Designing a nanobody against a Bacillaceae carrier domain

The target is a carrier domain-containing protein from Bacillaceae, and the sequence used here may be just one domain of it. The site is a patch of helices and loops where hydrophobic side chains mix with serines and acidic residues.

Target sequence: MTFDQFRQLIADISHAPIEAIQEHSSFRDDIGIDSLQMVNLLVAVAEKTGVSLGNLTDSDDYVSPGNLYYALFGGN

Starting nanobody (VHH): EVQLVESGGGLVQAGGSLRLSCVASGIDLSSAVLAWYRQPPGNERDWVATILAGITFYADSVKGRFTVSRDNAKNTLYLQMNSLEPEDTATYYCWDIFNDIWGQGTLVTVSS

Folding the sequences together gives this model.
Amino acid sequence: MTFDQFRQLIADISHAPIEAIQEHSSFRDDIGIDSLQMVNLLVAVAEKTGVSLGNLTDSDDYVSPGNLYYALFGGN
Amino acid sequence: EVQLVESGGGLVQAGGSLRLSCVASGIDLSSAVLAWYRQPPGNERDWVATILAGITFYADSVKGRFTVSRDNAKNTLYLQMNSLEPEDTATYYCWDIFNDIWGQGTLVTVSS
């Protein structure tokens, strides 16, 4: 999954405009993701890619699309 | 306001069991990313387990001995700890990862 594909998935779940969804955007404050939408995003990513969610053990992983993407895919 | 309150800690002999509780308010646990962490005396906090979308993940050191469960009616997360060892001695915290909110912790002491 590319970062642009990941951004589009965030847009689909959050209903935020794609322009608000940048590498350093805050999920909570800039994009407006709540906890349920975050859970739905993570399930969707795992279903589409088979990536493990077990490594998401740091609150910083959940701050921005860049941090979350790196935590999911960057350590591989 | 989100609050997390842990309880159930105490002194237990090696090989024993304890069940910890984390009562949440201000958030629905069924839609939260929650974890258990522990801080051994004089050490940093270590990850124990995470529950996410009904799926649980465990640290290797506790796998097979600890079980996370929840009671949605009580809005409570549980940590069942079996086959306890002195190395499990720590203050145990529950953590709302997405909101970055910690409870105050509950002390577990496992004597040999």
């Amino acid at each position: 999954m590319t970062f642009d594909q990941f951004r589009q998935l965030i847009a689909d779940i959050s209903h935020a405009p794609i322009e608000a969804i940048q590498e350093h955007s805050s999920f909570r404050d800039d994009i407006g993701i709540d906890s349920l939408q975050m859970v739905n995003l993570l399930v969707a990513v795992a279903e589409k890619t088979g990536v493990s969610l077990g490594n998401l053990t740091d609150s910083d992983d959940y701050v921005s699309p860049g941090n979350l993407y790196y935590a999911l895919f960057g350590g591989n | 306001e989100v609050q997390l309150v842990e309880s159930g800690g105490g002194l237990v002999q090696a090989g024993g069991s304890l069940r910890l509780s984390c009562v949440a308010s201000g958030i629905d646990l069924s839609s939260a990313v929650l974890a258990w962490y522990r801080q051994p005396p004089g050490n940093e906090r270590d990850w124990v387990a995470t529950i996410l979308a009904g799926i649980t993940f465990y640290a290797d050191s506790v796998k097979g001995r600890f079980t996370v469960s929840r009671d949605n009616a009580k809005n409570t997360l549980y940590l069942q700890m079996n086959s306890l060892e002195p190395e499990d001695t720590a203050t145990y915290y529950c953590w709302d990862i997405f909101n970055d909110i910690w409870g105050q912790g509950t002390l577990v002491t496992v004597s040999s």

All structures and outcomes here come from computation, not measurement. Numbering runs sequentially along each chain and follows no antibody scheme. Every substitution is in the binder, and each mutant is made from the working design, the best one so far.

What happens when V33L in CDR1 is paired with F98L in CDR3? Predicted affinity is lower, and the starting design stays. Binder V33 rests against target Y62, while F98 nestles among target R28, I33, D34, S35, M38 and Y62. The mutant cannot be placed reliably on the target. Leucine may fill the ring's space poorly, or crowd the spot that valine occupies.

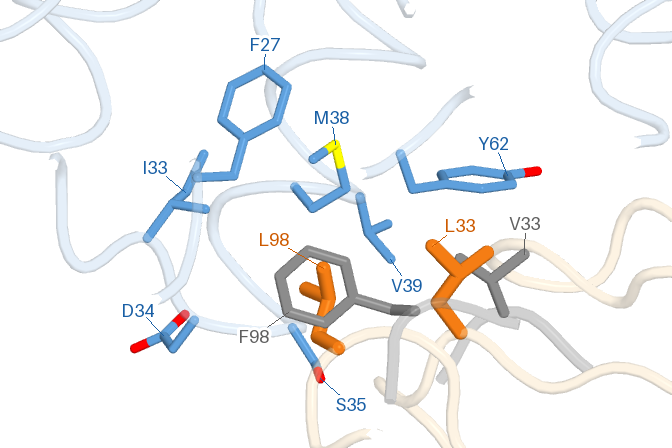
F98L and V33L are shown with old side chains in gray, new ones in orange, and target residues, including S35, M38 and Y62, in blue. Only one of the repeated predictions is pictured each time, with dashes for its possible hydrogen bonds; the discussion ignores those that don't recur across predictions.

How does F98L fare alongside its CDR3 neighbor I97L? This mutant is a poorer predicted binder and is dropped. Binder I97 lies against target S59 and Y62, and leucine keeps its size but moves its branch point. No dependable complex emerges. The recurrence of F98L casts suspicion on losing the aromatic ring, although that substitution is never tested alone.

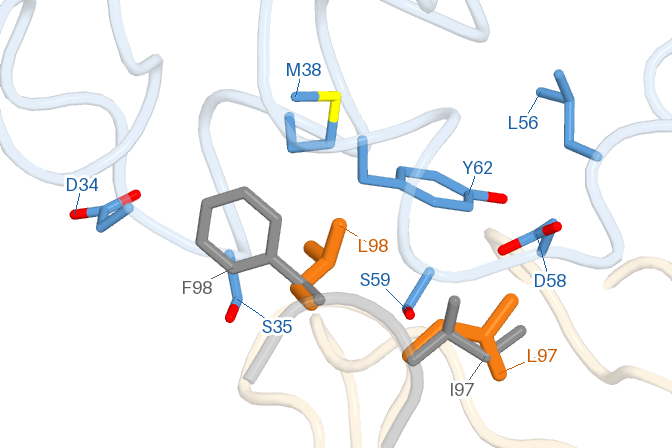
F98L and I97L are laid onto the earlier pose, beside target M38, S59 and Y62.

What do S31V in CDR1 and W95Y and D100R in CDR3 do together? Computed binding goes down, so none is kept. In the working design, S31 touches target L36, W95 lies on target D58 and S59, and D100 also meets S59. The mutant's placement is uncertain. A smaller ring and a reversed charge could both disturb the fit around target S59.

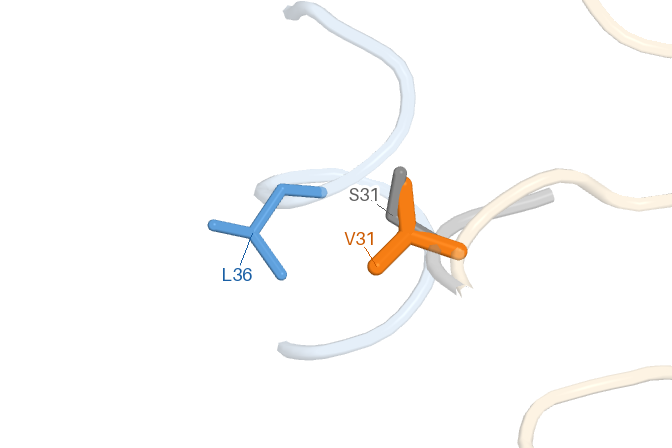
S31V is shown next to target L36.

Which way do I27L in CDR1 and D100A move the prediction? The pair is predicted to be harmful and is set aside. Binder I27 only grazes target S35, whereas D100 sits against target S59. Trimming the aspartate may cost that contact, but there is no trustworthy model of the mutant complex to confirm it.

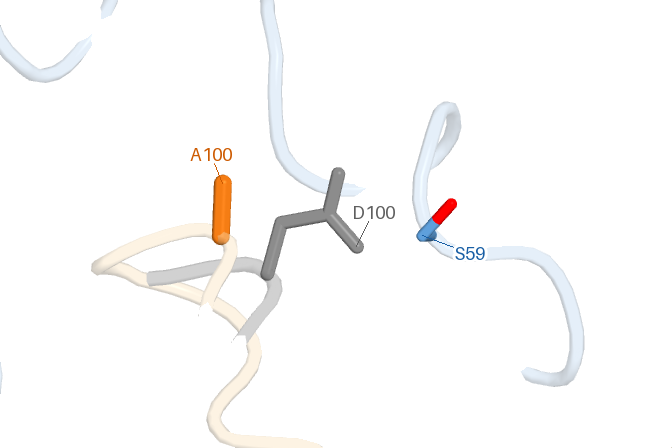
D100A is shown beside target S59.

What follows from S31N with L52F in CDR2? Predicted affinity is about the same, and the working design is unchanged. Asparagine touches target L36 as serine does, and phenylalanine takes over leucine's contacts with target V39, L42 and L53. This hydrophobic patch seems to accept a larger side chain without obviously rewarding it.

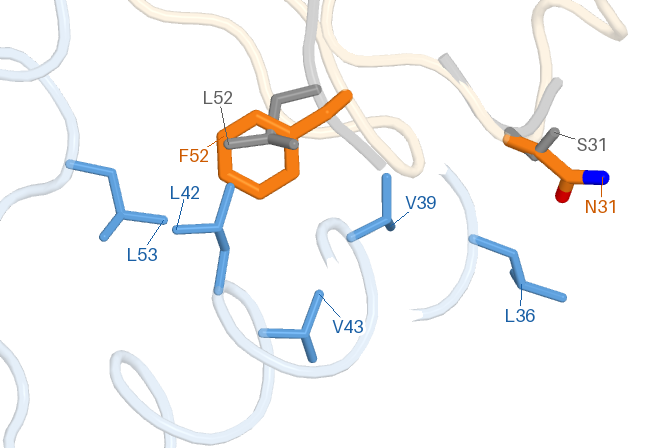
L52F and S31N appear with target L36, V39, L42 and L53.

How does the design respond to S31G plus F57D in CDR2? Computed binding goes down, and both are discarded. Glycine removes the side chain next to target L36, and aspartate replaces a ring lying over target L53 and G54. Lost packing or a more flexible CDR1 could be responsible, though the mutant's own contacts are too uncertain to read.

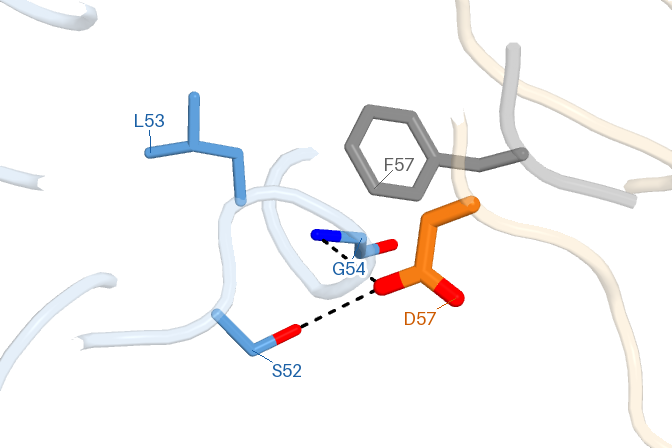
F57D is shown near target S52, L53 and G54.

What is the effect of S31Y, A53M and N99E, one in each CDR? The result is a poorer predicted binder, which is not kept. Binder S31 touches target L36, but A53 merely brushes target V39 and V43, and N99 hardly reaches target R28 and S35. All the replacements are larger, so crowding is plausible, but no reliable pose is available to show it.

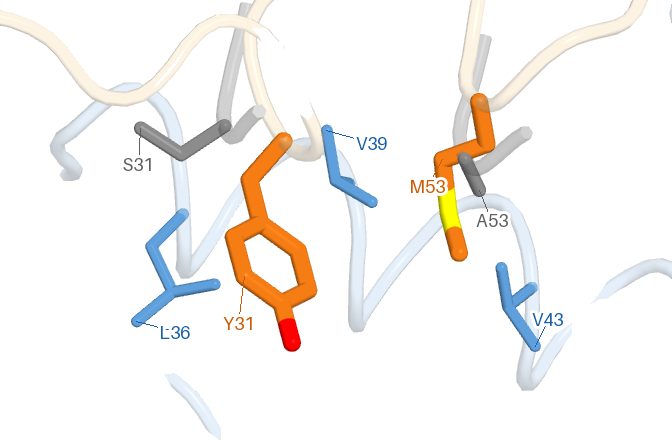
S31Y and A53M appear with target L36, V39 and V43.

What if S31Q is combined with W95K and I97K? Predicted affinity is lower, and the working design stands. Besides altering the neighbor of target L36, this puts flexible, charged lysines where W95 and I97 cover target D58, S59 and Y62. The mutant finds no convincing position, suggesting that any attraction to acidic D58 does not make up for lost packing.

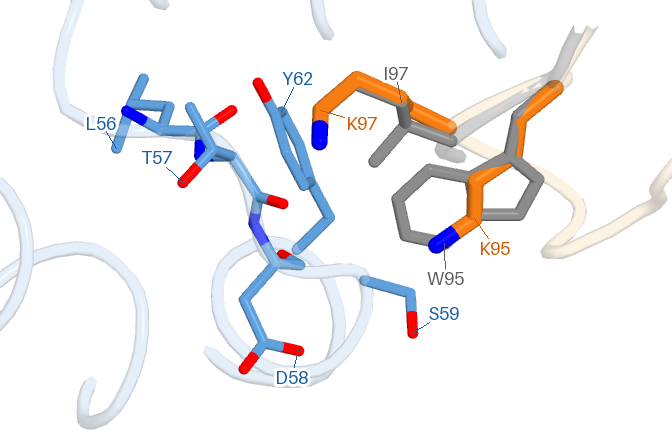
I97K and W95K are laid onto the earlier pose, near target D58, S59 and Y62.

What comes of L52V and G54Y, both in CDR2? Predicted affinity is higher, and this mutant becomes the working design. Valine keeps leucine's contacts with target V39, L42 and L53. Binder G54 has no steady partner, but tyrosine reaches out to hydrogen bond with target E47. Elsewhere, the backbone of binder S31 gains a hydrogen bond to target S35, while I97 loses touch with target S59. The bond to E47 is an appealing explanation, although the two substitutions are not tested separately.

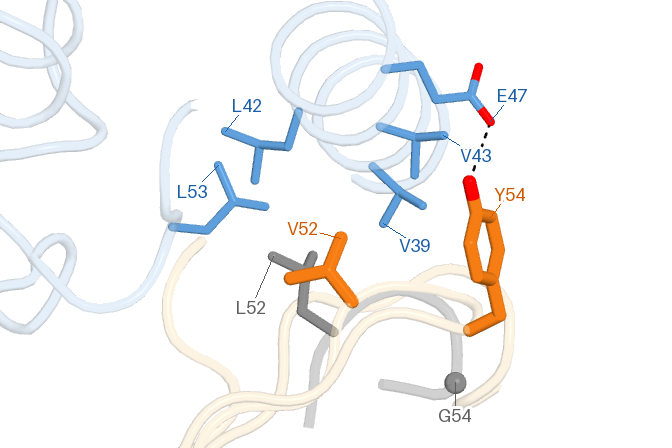
L52V and G54Y are shown with target V39, L42, E47 and L53.

How do V33A and I97H affect this design? Together they are predicted to be harmful, and neither is retained. Binder V33 and I97 both lean on target Y62. The mutant docks differently, with H97 against target V43 and A33 scarcely reaching that same residue. Changing both of these neighbors of Y62 may remove support for the earlier orientation.

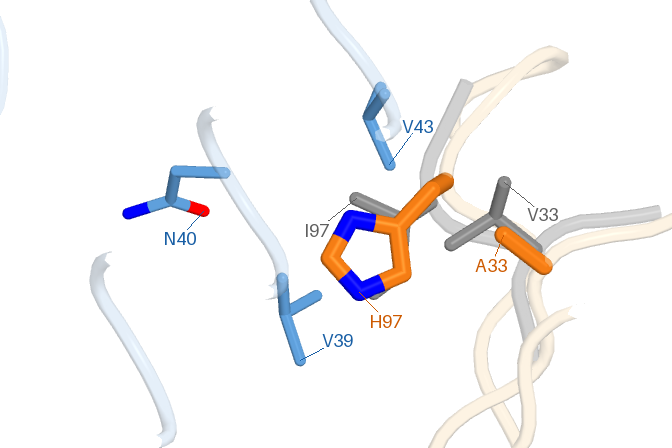
I97H and V33A appear near target V39, N40 and V43, with the old binder laid onto the new pose.

What do the adjacent CDR1 substitutions S31T and A32I bring? Computed binding goes up, and both enter the working design. T31 keeps the packing against target L36 and the backbone hydrogen bond to target S35, and adds a bond between its own backbone and that of L36. Isoleucine, like alanine before it, only skims target S35 and V39. Since the new bond involves main-chain atoms, these branched residues may act by adjusting the loop's shape.

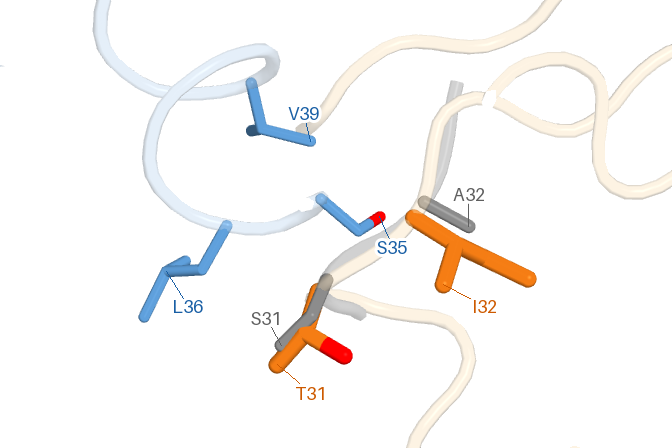
S31T and A32I are shown beside target S35, L36 and V39.

What happens when F57D and I97H are made together? Predicted affinity is far lower, so the working design stays. Aspartate trades the ring's packing on target L53, G54 and L56 for a hydrogen bond to target S52. I97, here against target S59 and Y62, gives way to a histidine that touches L56 and Y62 and hydrogen bonds to Y62 and the L56 backbone.

Elsewhere, binder V33 shifts from target Y62 to L42, while V52 picks up target L53 and W95 picks up target T57. Framework W47 loses its contact with T57, and T31 loses its backbone bond to target L36. With gains and losses so mixed, the contacts do not explain the size of the drop.

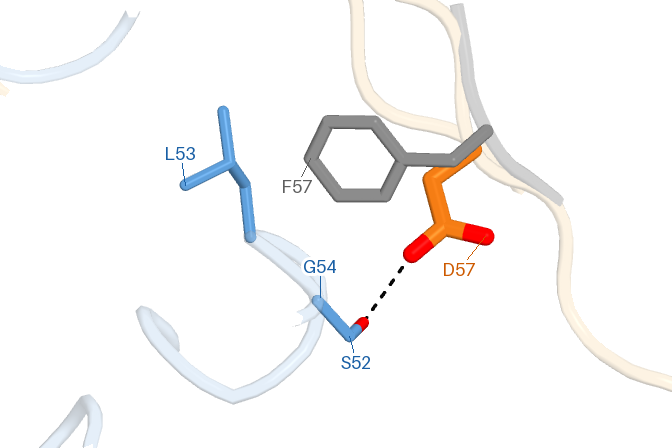
F57D appears with target S52, L53 and G54, with the old binder laid onto the new pose.

Where do S30W in CDR1 and I55G in CDR2 lead? They give a much poorer predicted binder and are dropped. Binder S30 is only just in reach of target V39, while I55 sits on target V43 and L53. The mutant complex cannot be modelled with confidence. Glycine removes a hydrophobic side chain and may loosen CDR2, though the bulky tryptophan could also contribute.

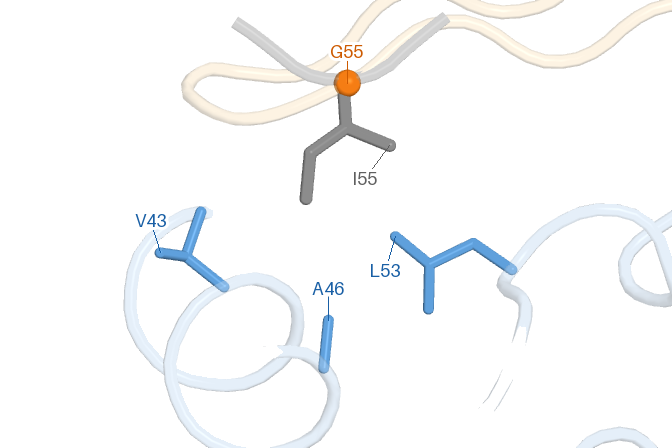
I55G is laid onto the earlier pose, beside target V43, A46 and L53.

What about exchanging two phenylalanines, with F57L and F98L? Computed binding goes down sharply, and the mutant is rejected. Binder F57 covers target L53, G54 and L56, and F98 is surrounded by target F27, R28, I33, D34, S35 and M38. As with the earlier mutants carrying F98L, no credible pose results. Hydrophobicity alone seems insufficient at one or both positions.

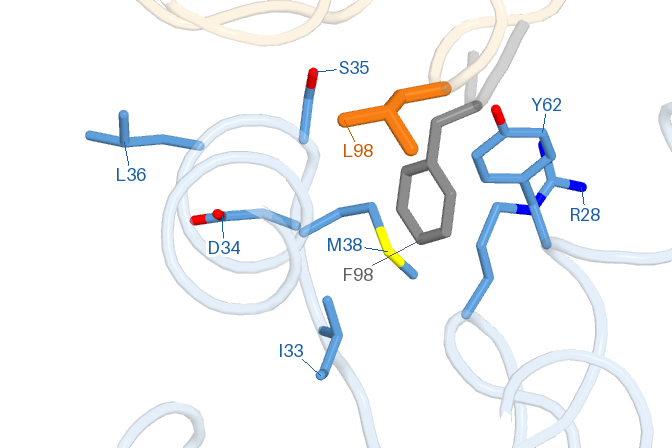
F98L is laid onto the earlier pose, among target R28, I33, D34, S35 and M38.

How does a mutant with F57Y and N99R compare? The combination is predicted to be very harmful and is left behind. Tyrosine keeps target L53 and G54, exchanges L56 for S52, and hydrogen bonds to the L53 backbone. Arginine bonds to target S35, which asparagine hardly reaches.

Binder V52, W95 and F98 gain contacts with target L53, D58 and Y62, respectively. However, T31 loses its backbone bond to target L36, V52 leaves target V39, and I55 leaves target L53. The new hydrogen bonds may come at the expense of the fit elsewhere.

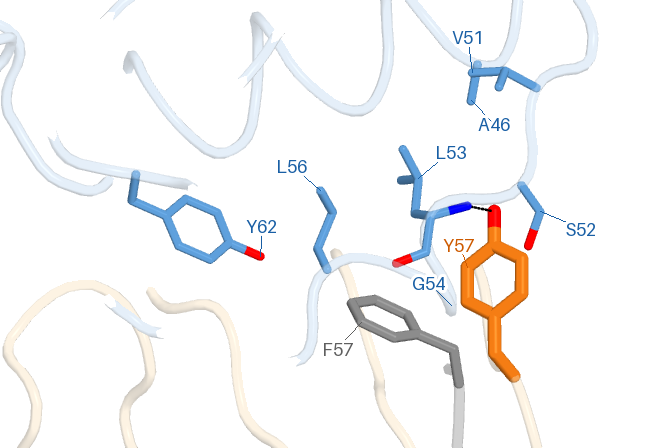
F57Y is shown with target residues including S52, L53, G54 and L56.

What results from combining I32A, F57D and I97H? Predicted affinity is far higher, and this mutant becomes the working design. D57 gives up the ring's packing on target L53, G54 and L56 for hydrogen bonds to target S52 and the L53 backbone. Where I97 touches target S59 and Y62, H97 lies against L56 and Y62 and hydrogen bonds to the latter. Binder T50, Y54 and W95 gain packing on target L53, E47 and T57, respectively, while T31 loses its backbone bonds and V33 leaves target Y62.

This mutant differs from the much poorer F57D and I97H double mutant only at position 32, so the return to alanine is decisive in this setting. Yet A32 only grazes target V39, and I32 does little more. The effect is probably indirect, with the smaller residue perhaps letting the binder settle where its new polar groups fit.

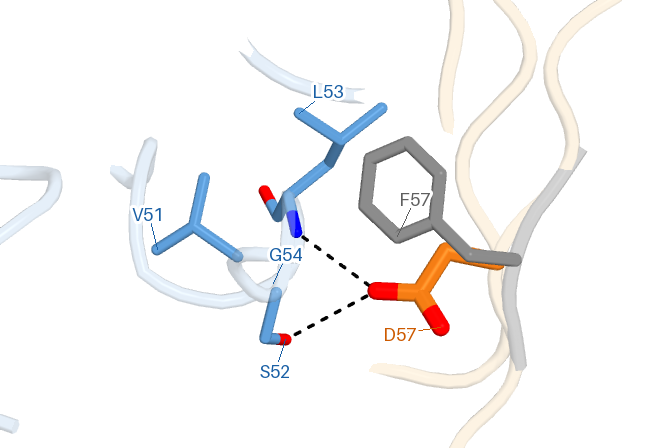
F57D is shown near target V51, S52, L53 and G54, with the old binder laid onto the new pose.

This is the best design overall and a far better predicted binder than the start, with a confidently modelled interface. It carries S31T, L52V, G54Y, F57D and I97H.

Final sequence: EVQLVESGGGLVQAGGSLRLSCVASGIDLSTAVLAWYRQPPGNERDWVATIVAYITDYADSVKGRFTVSRDNAKNTLYLQMNSLEPEDTATYYCWDHFNDIWGQGTLVTVSS

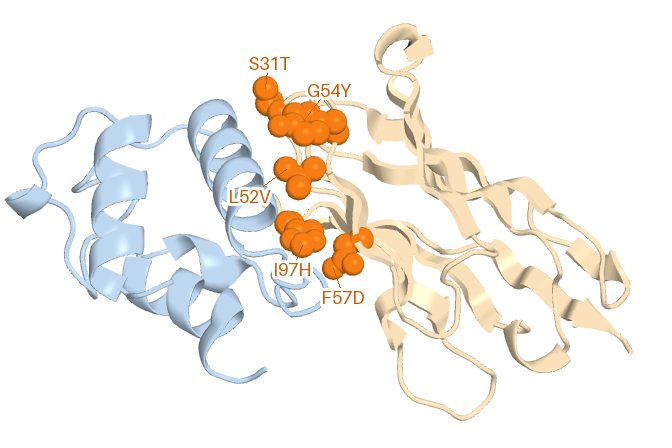
The whole final complex has the target in pale blue and the binder in pale orange, with orange spheres for side chains that differ from the start.

For this target, the predictions favor a hydrophobic center with well-placed polar partners around it. On the helical surface, they favor aromatic F98 against target S35, M38, V39 and Y62, a nonpolar residue at binder position 52 against target V39 and L42, and I55 against target V43 and A46. Binder T31 meets target L36, while W47, W95 and D100 cover the target stretch from G54 to S59. The preferred hydrogen-bonding residues are Y54 for target E47, D57 for target S52 and the L53 backbone, and H97 for target Y62.

D57 and H97 are favored only as a pair with alanine at binder position 32, as every other mutant containing either fares worse. The predictions also argue against leucine at 98, glycine at 55, lysines at 95 and 97, replacing D100, and pairing F57Y with N99R, though each warning rests on substitutions made in combination. An added hydrogen bond is best judged together with the packing and loop shape around it.